# Side-chain replacements in a nanobody against an HTH hxlR-type domain-containing protein

Target, an HTH hxlR-type domain-containing protein: MDDATGDGEHGACDAAVTLAFSVLGKRWNGMILSSLGAGVTTFVGLRRAVSGISDAVLSDRLTELAGAGLAVRTVDPGPPISVSYELTDAGRRLLPVLDDLGAWARDSLTPAGASDDR

Starting nanobody binder, numbered sequentially: QVQLVETGGGLVQPGGSLKLSCAASGSISSFDVVGWYRQAPGKQRELVATMEGPGPTYSEDSVKGRFTISRDNAKNTVYLQMNSLKPEDTAVYYCNAYDELGDDESYWGQGTQVTVSS

All structures were computed models of the target with the binder, and all binding outcomes were predicted from them, not measured.

Round 1. The replacement L101Y, in the binder's CDR3, came out ahead of the starting design in the prediction. Leu101 had rested against target Phe43; Tyr101 kept that contact and added a backbone hydrogen bond with target Arg47. An aromatic ring may have suited the phenylalanine better than leucine did. Elsewhere, binder Asp32 gained a salt bridge to target Arg73, and binder Ser106 met target Pro80. This variant became the parent, the running best on which further replacements were made.

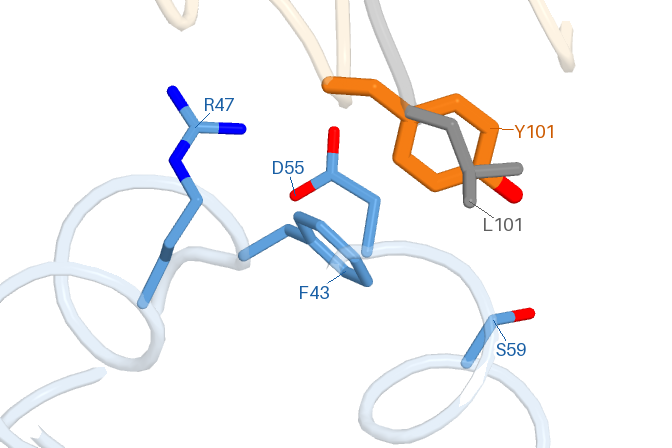
L101Y with target Phe43, Arg47, Asp55 and Ser59, showing the old side chain in gray, the new one in orange and target residues in blue. Throughout, dashed lines are the polar contacts of just the one model drawn; only those that persist from model to model count as bonds in the text.

Round 2. Predicted affinity was lower than the parent's with Y98L in CDR3. Tyr98 had spanned target Ile81, Ser82 and Val83, whereas the smaller leucine reached only Val83. Binder Glu100 also lost its salt bridge to target Arg73, so the cost may have spread along the loop. The parent was kept.

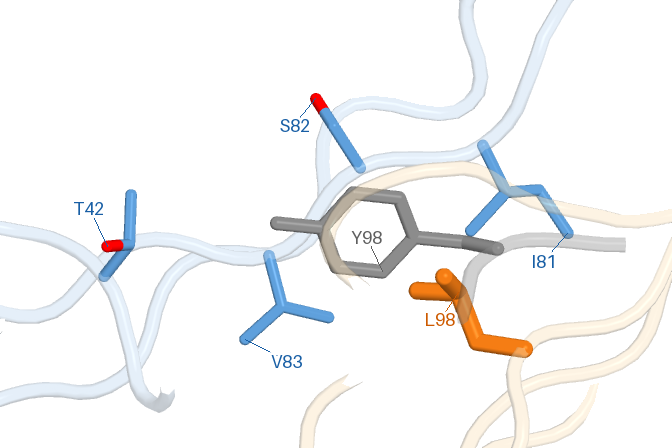
Y98L beside target Thr42, Ile81, Ser82 and Val83.

Round 3. G102E, in CDR3, was computed to be strongly unfavorable and was dropped. Gly102 had only grazed target Val44 and Arg47, and the variant could not be placed reliably on the target. So light a contact did not explain the loss, although this version of the loop may have depended on glycine's flexibility.

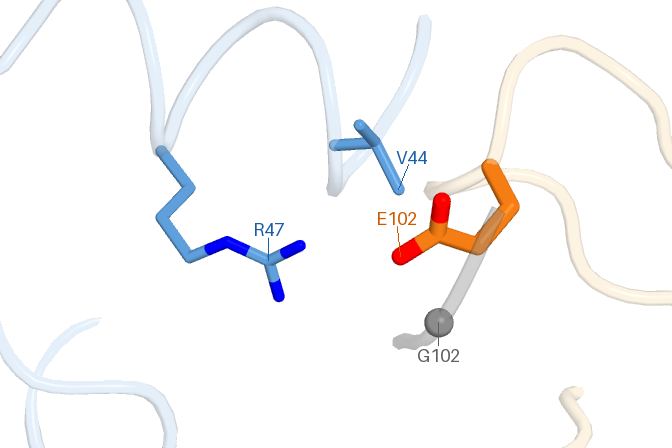
G102E superposed on the parent's pose, with target Val44 and Arg47.

Round 4. The CDR3 pair Y98K and D104Y came out far behind the parent in the prediction. Lys98 merely brushed target Ile81 and Ser82, and Tyr104 had no stable partner, whereas Asp104 had lain against target Thr42 and Val44. The binder shifted on the target. A charge beside the nonpolar Ile81 may have been costly, but the two effects could not be separated.

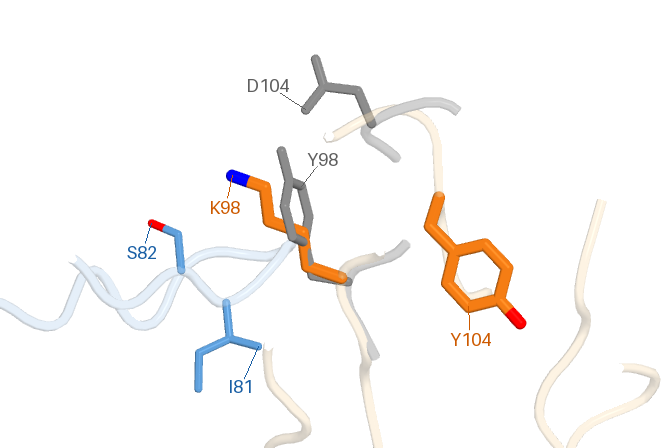
Y98K and D104Y near target Ile81 and Ser82, with the parent superposed on the variant's pose.

Round 5. N96L, at the base of CDR3, was predicted to be very harmful and was discarded. Asn96 had contacted target Pro80 and Ile81 and hydrogen-bonded to the Ile81 backbone. With leucine, no dependable binding arrangement emerged. Its side chain is similar in size but cannot form hydrogen bonds, which suggested that the amide helped to position the binder.

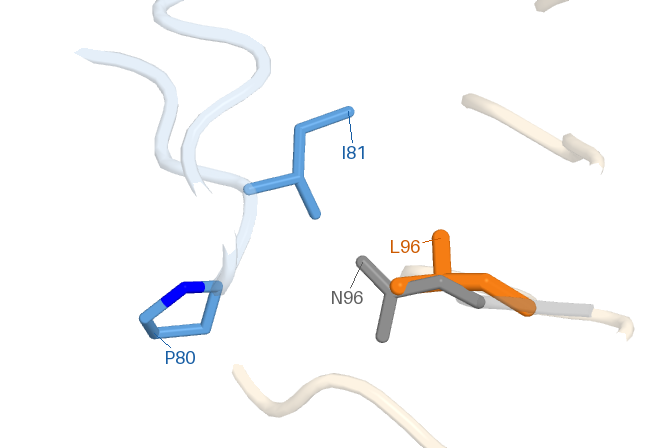
N96L with target Pro80 and Ile81.

Round 6. Combining Y98R, E100R, Y101K and D103Y in CDR3 gave much lower predicted affinity than the parent's. In a shifted pose, Arg98 contacted target Ile81 and Ser82 and hydrogen-bonded to the Ile81 backbone, but the other three new residues held no lasting contact. The bonds from binder Glu100 to target Arg73 and Tyr85 were gone. Three added positive side chains probably suited a surface bearing Arg47 and Arg73 poorly.

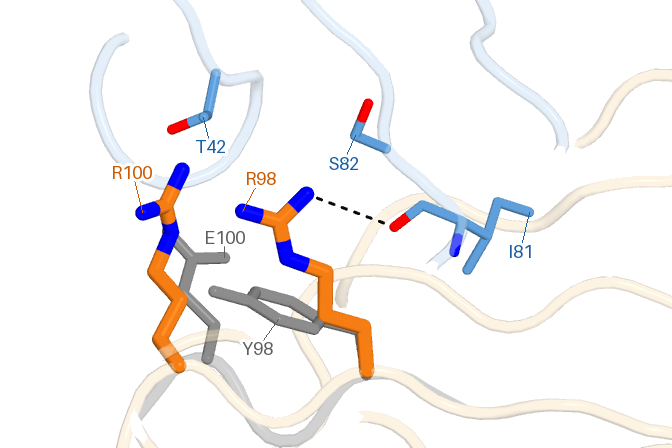
Y98R and E100R near target Thr42, Ile81 and Ser82, with the parent superposed on the variant's pose.

Round 7. Y101P with D104L, both in CDR3, was computed to be highly unfavorable, and the parent stood. Tyr101 had engaged target Phe43 and Arg47, and Asp104 target Thr42 and Val44, but the variant's placement was uncertain. Proline removed the aromatic ring and may have distorted the loop, while leucine removed a polar group; either could have contributed.

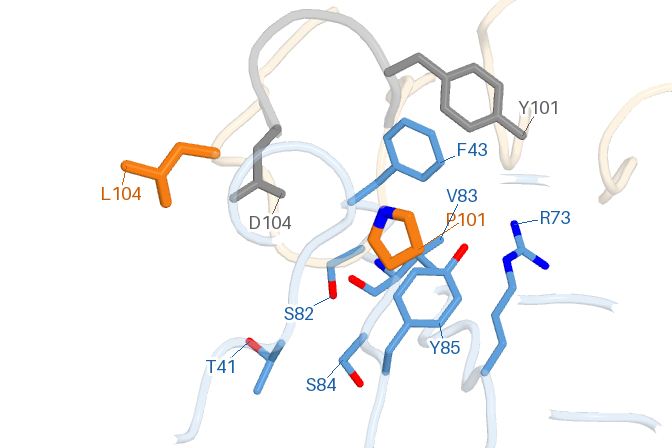
Y101P and D104L superposed on the parent's pose, with target residues including Phe43, Arg73, Val83 and Tyr85.

Round 8. The prediction put the CDR3 replacements E100Y and Y101H far behind the parent. Tyr100 settled against target Phe43, and His101 lay against target Asp55 instead of Phe43. The salt bridge to target Arg73 and hydrogen bond to target Tyr85 disappeared with Glu100. Aromatic packing at position 100 apparently could not make up for the combined losses.

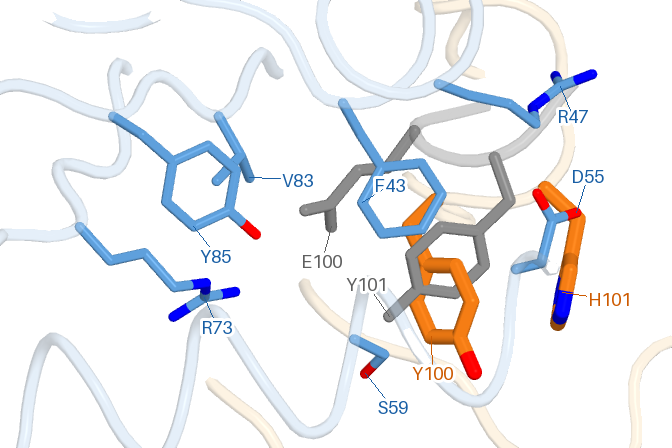
E100Y and Y101H among target Phe43, Arg47, Asp55, Arg73 and Tyr85.

Round 9. D32W in CDR1, together with N96I, Y101V and G102I in CDR3, was predicted to be severely harmful, and none was retained. The model gave no trustworthy complex. In the parent, Asp32 had paired with target Arg73 and Asn96 had bonded to the backbone of target Ile81. Losing those polar groups was a plausible cause, though no replacement was isolated.

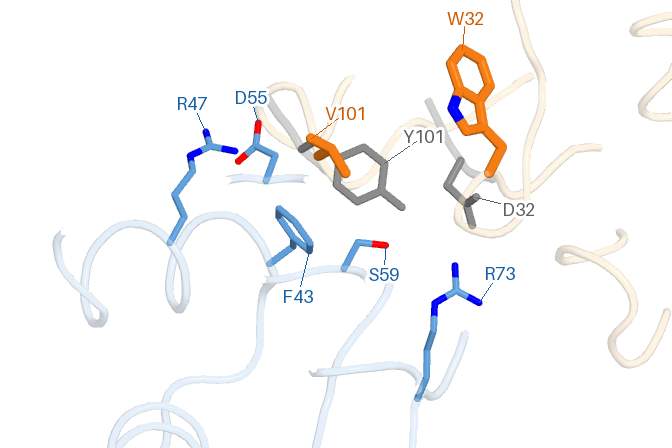
Y101V and D32W with target Phe43, Arg47, Asp55, Ser59 and Arg73.

Round 10. Predicted affinity fell far below the parent's with G35P in CDR1 and Y98F, D103F and S106H in CDR3. Tyr98 had covered target Ile81 to Val83 and Ser106 had met target Pro80, while the other two positions made only marginal contact. The variant had no well-defined pose, leaving the cause unclear, although proline may have disturbed the binder's own strand.

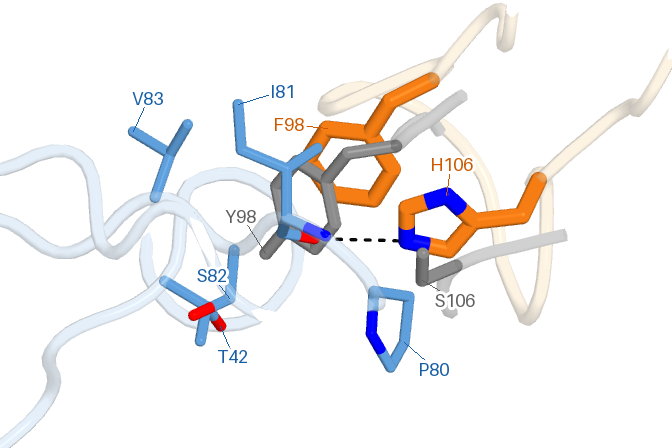
Y98F and S106H with target Thr42 and Pro80 to Val83.

Round 11. G35L alone, in CDR1, came out far behind the parent in the prediction. Gly35 had scarcely reached target Ile81, and the leucine variant could not be positioned with confidence. There may have been little room for a side chain here, a reading also compatible with the proline variant of round 10.

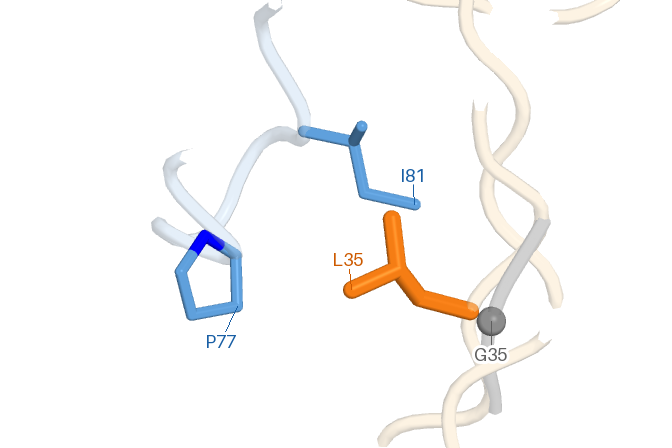
G35L superposed on the parent's pose, with target Pro77 and Ile81.

Round 12. P56H in CDR2, with Y98L, G102E and D103N in CDR3, was computed to be favorable. Leu98 now covered target Ile81, Ser82 and Val83, as tyrosine had. Glu102 made a backbone hydrogen bond with target Arg47, despite lying near the like charge of target Asp55. His56 had no stable contact, and Asn103 only skimmed target Val44. Y98L and G102E had each been unfavorable alone, so their effects appeared to depend on the surrounding sequence. All four replacements passed into the new parent, with none individually credited.

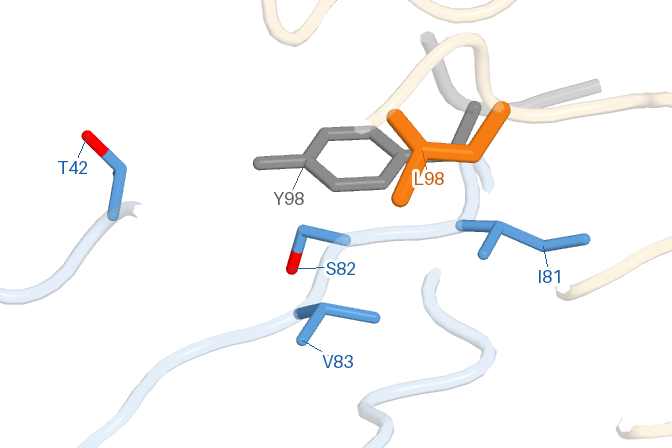
Y98L alongside target Thr42, Ile81, Ser82 and Val83.

Round 13. L98K in CDR3 sharply lowered predicted affinity and was rejected. Lysine still touched target Ile81 and Ser82 but lost Val83, and the binder adopted a different pose. This largely nonpolar patch probably offered little compensation for burying a charge, in line with rounds 4 and 6.

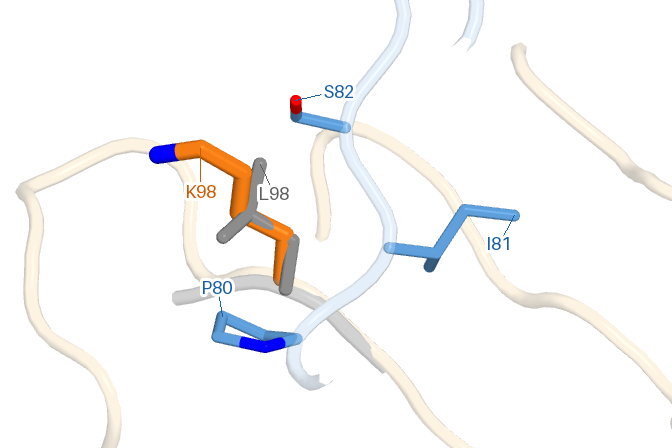
L98K near target Pro80, Ile81 and Ser82, with the parent superposed on the variant's pose.

Round 14. Together, L98G and D104L in CDR3 were predicted to be very harmful, leaving the parent unchanged. In an altered binding arrangement, Gly98 only grazed target Pro80 and Ile81, and Leu104 grazed Pro80. The earlier packing against target Ile81 to Val83, Thr42 and Val44 was lost at these positions, and it may have been what held the loop in place.

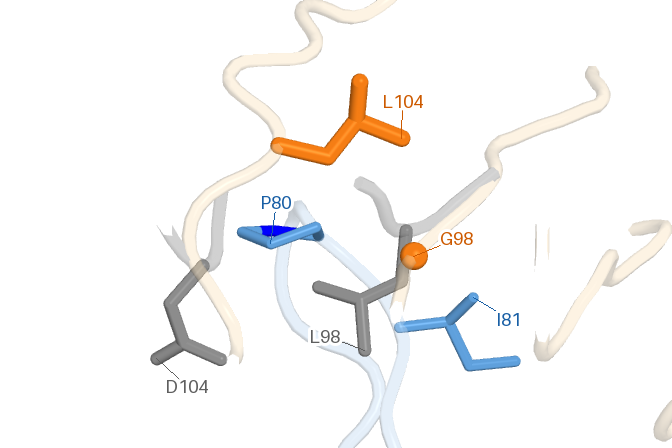
L98G and D104L near target Pro80 and Ile81, with the parent superposed on the variant's pose.

Round 15. V34W in CDR1 plus E100R in CDR3 came out behind the parent in the prediction. Position 34 barely reached target Ile81 with either residue. Glu100 had contacted target Phe43 and Val83 and bonded to Arg73 and Tyr85, whereas Arg100 only brushed target Phe43 and Ser59. Charge reversal beside Arg73 was a likely cause, though an effect of tryptophan within the binder was not excluded.

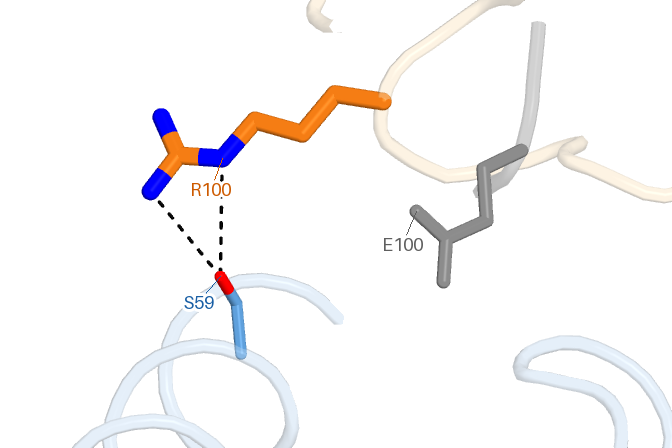
E100R near target Ser59, with the parent superposed on the variant's pose.

Round 16. S29A and V33I in CDR1, P54E in CDR2 and N103D in CDR3 were predicted to be harmless as a set, with no clear gain. Positions 29 and 54 still lacked stable contacts, and position 103 stayed marginal. Ile33 met target Val75 and Ile81 just as valine had, consistent with a conservative exchange, although binder Glu52 lost contact with Val75. The parent was retained.

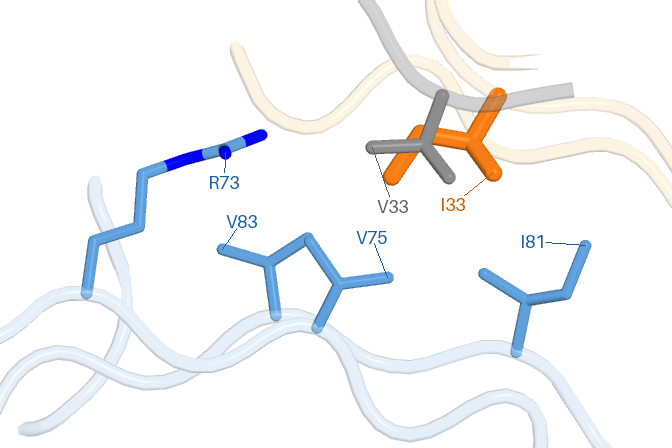
V33I with target Arg73, Val75, Ile81 and Val83.

Round 17. E52R, in CDR2, was computed to be unfavorable and was not adopted. Arg52 stayed against target Val75, but a backbone hydrogen bond replaced the salt bridge to target Arg73. Binder Glu100 also lost its bonds to target Arg73 and Tyr85. New contacts, including a salt bridge from binder Glu102 to target Arg47, apparently did not offset the disruption around Arg73.

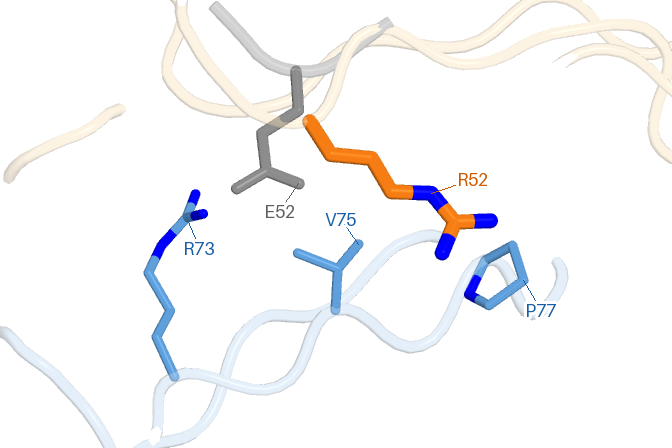
E52R with target Arg73, Val75 and Pro77.

Round 18. Predicted affinity was higher with F31L in CDR1 and D104N in CDR3, and both were kept. Position 31 had no stable contact before or after, and Asn104 lay against target Thr42 and Val44 as aspartate had. Binder Val33 moved from target Val75 to Val83. Binder Asp32 and Glu52 lost their salt bridges to target Arg73, with Glu52 forming a backbone hydrogen bond instead. These contacts did not readily explain the gain.

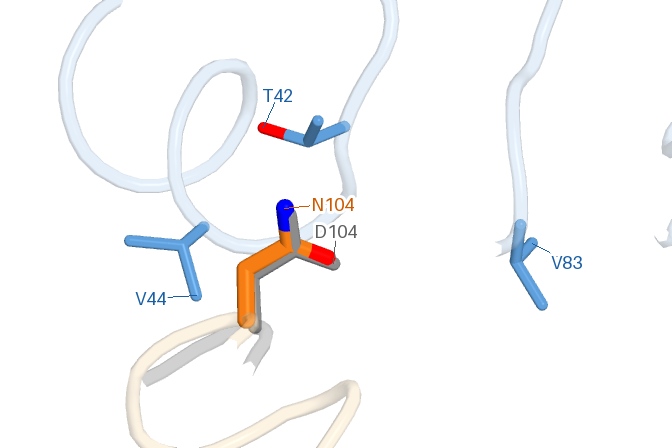
D104N with target Thr42, Val44 and Val83.

The best design overall came from round 18 and carried F31L, P56H, Y98L, L101Y, G102E, D103N and D104N. It came out far ahead of the starting design in the prediction, with a confidently modeled interface.

Final sequence: QVQLVETGGGLVQPGGSLKLSCAASGSISSLDVVGWYRQAPGKQRELVATMEGPGHTYSEDSVKGRFTISRDNAKNTVYLQMNSLKPEDTAVYYCNALDEYENNESYWGQGTQVTVSS

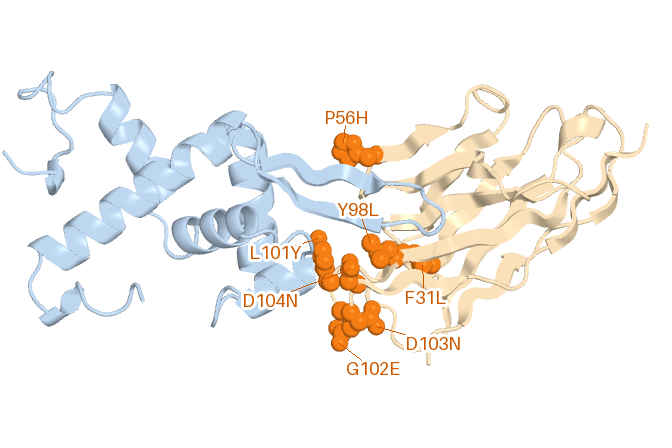
The whole final complex, with the target in pale blue, the binder in pale orange and side chains that differ from the start as orange spheres.

The predictions favored an interface carried mainly by the binder's CDR3. They favored asparagine at position 96 to bond to the backbone of target Ile81, and a sizeable uncharged side chain at 98, tyrosine or leucine according to context, against target Ser82 and Val83. Glutamate at 100 served target Arg73 and Tyr85, and that salt bridge persisted in every parent while those from binder positions 32 and 52 did not. Tyrosine at 101 suited target Phe43, positions 101 and 102 made backbone hydrogen bonds with target Arg47, and a small polar residue at 104 fitted target Thr42 and Val44.

Around this loop, binder Val33 met target Ile81 and Val83, and binder Glu52 met target Arg73 and Val75. The binder's framework residues Tyr37, Leu47 and Trp108, which were never varied, covered target Pro77 and Pro79.

The predictions disfavored positive charge at binder positions 52, 98 and 100, a nonpolar residue at 96, and added bulk at 35. Variants with leucine or tyrosine at 104 also fared poorly, although positions 100 and 104 were only ever changed alongside others. Leucine at 98 and glutamate at 102 were favored only as part of a combination, and were best avoided as lone replacements.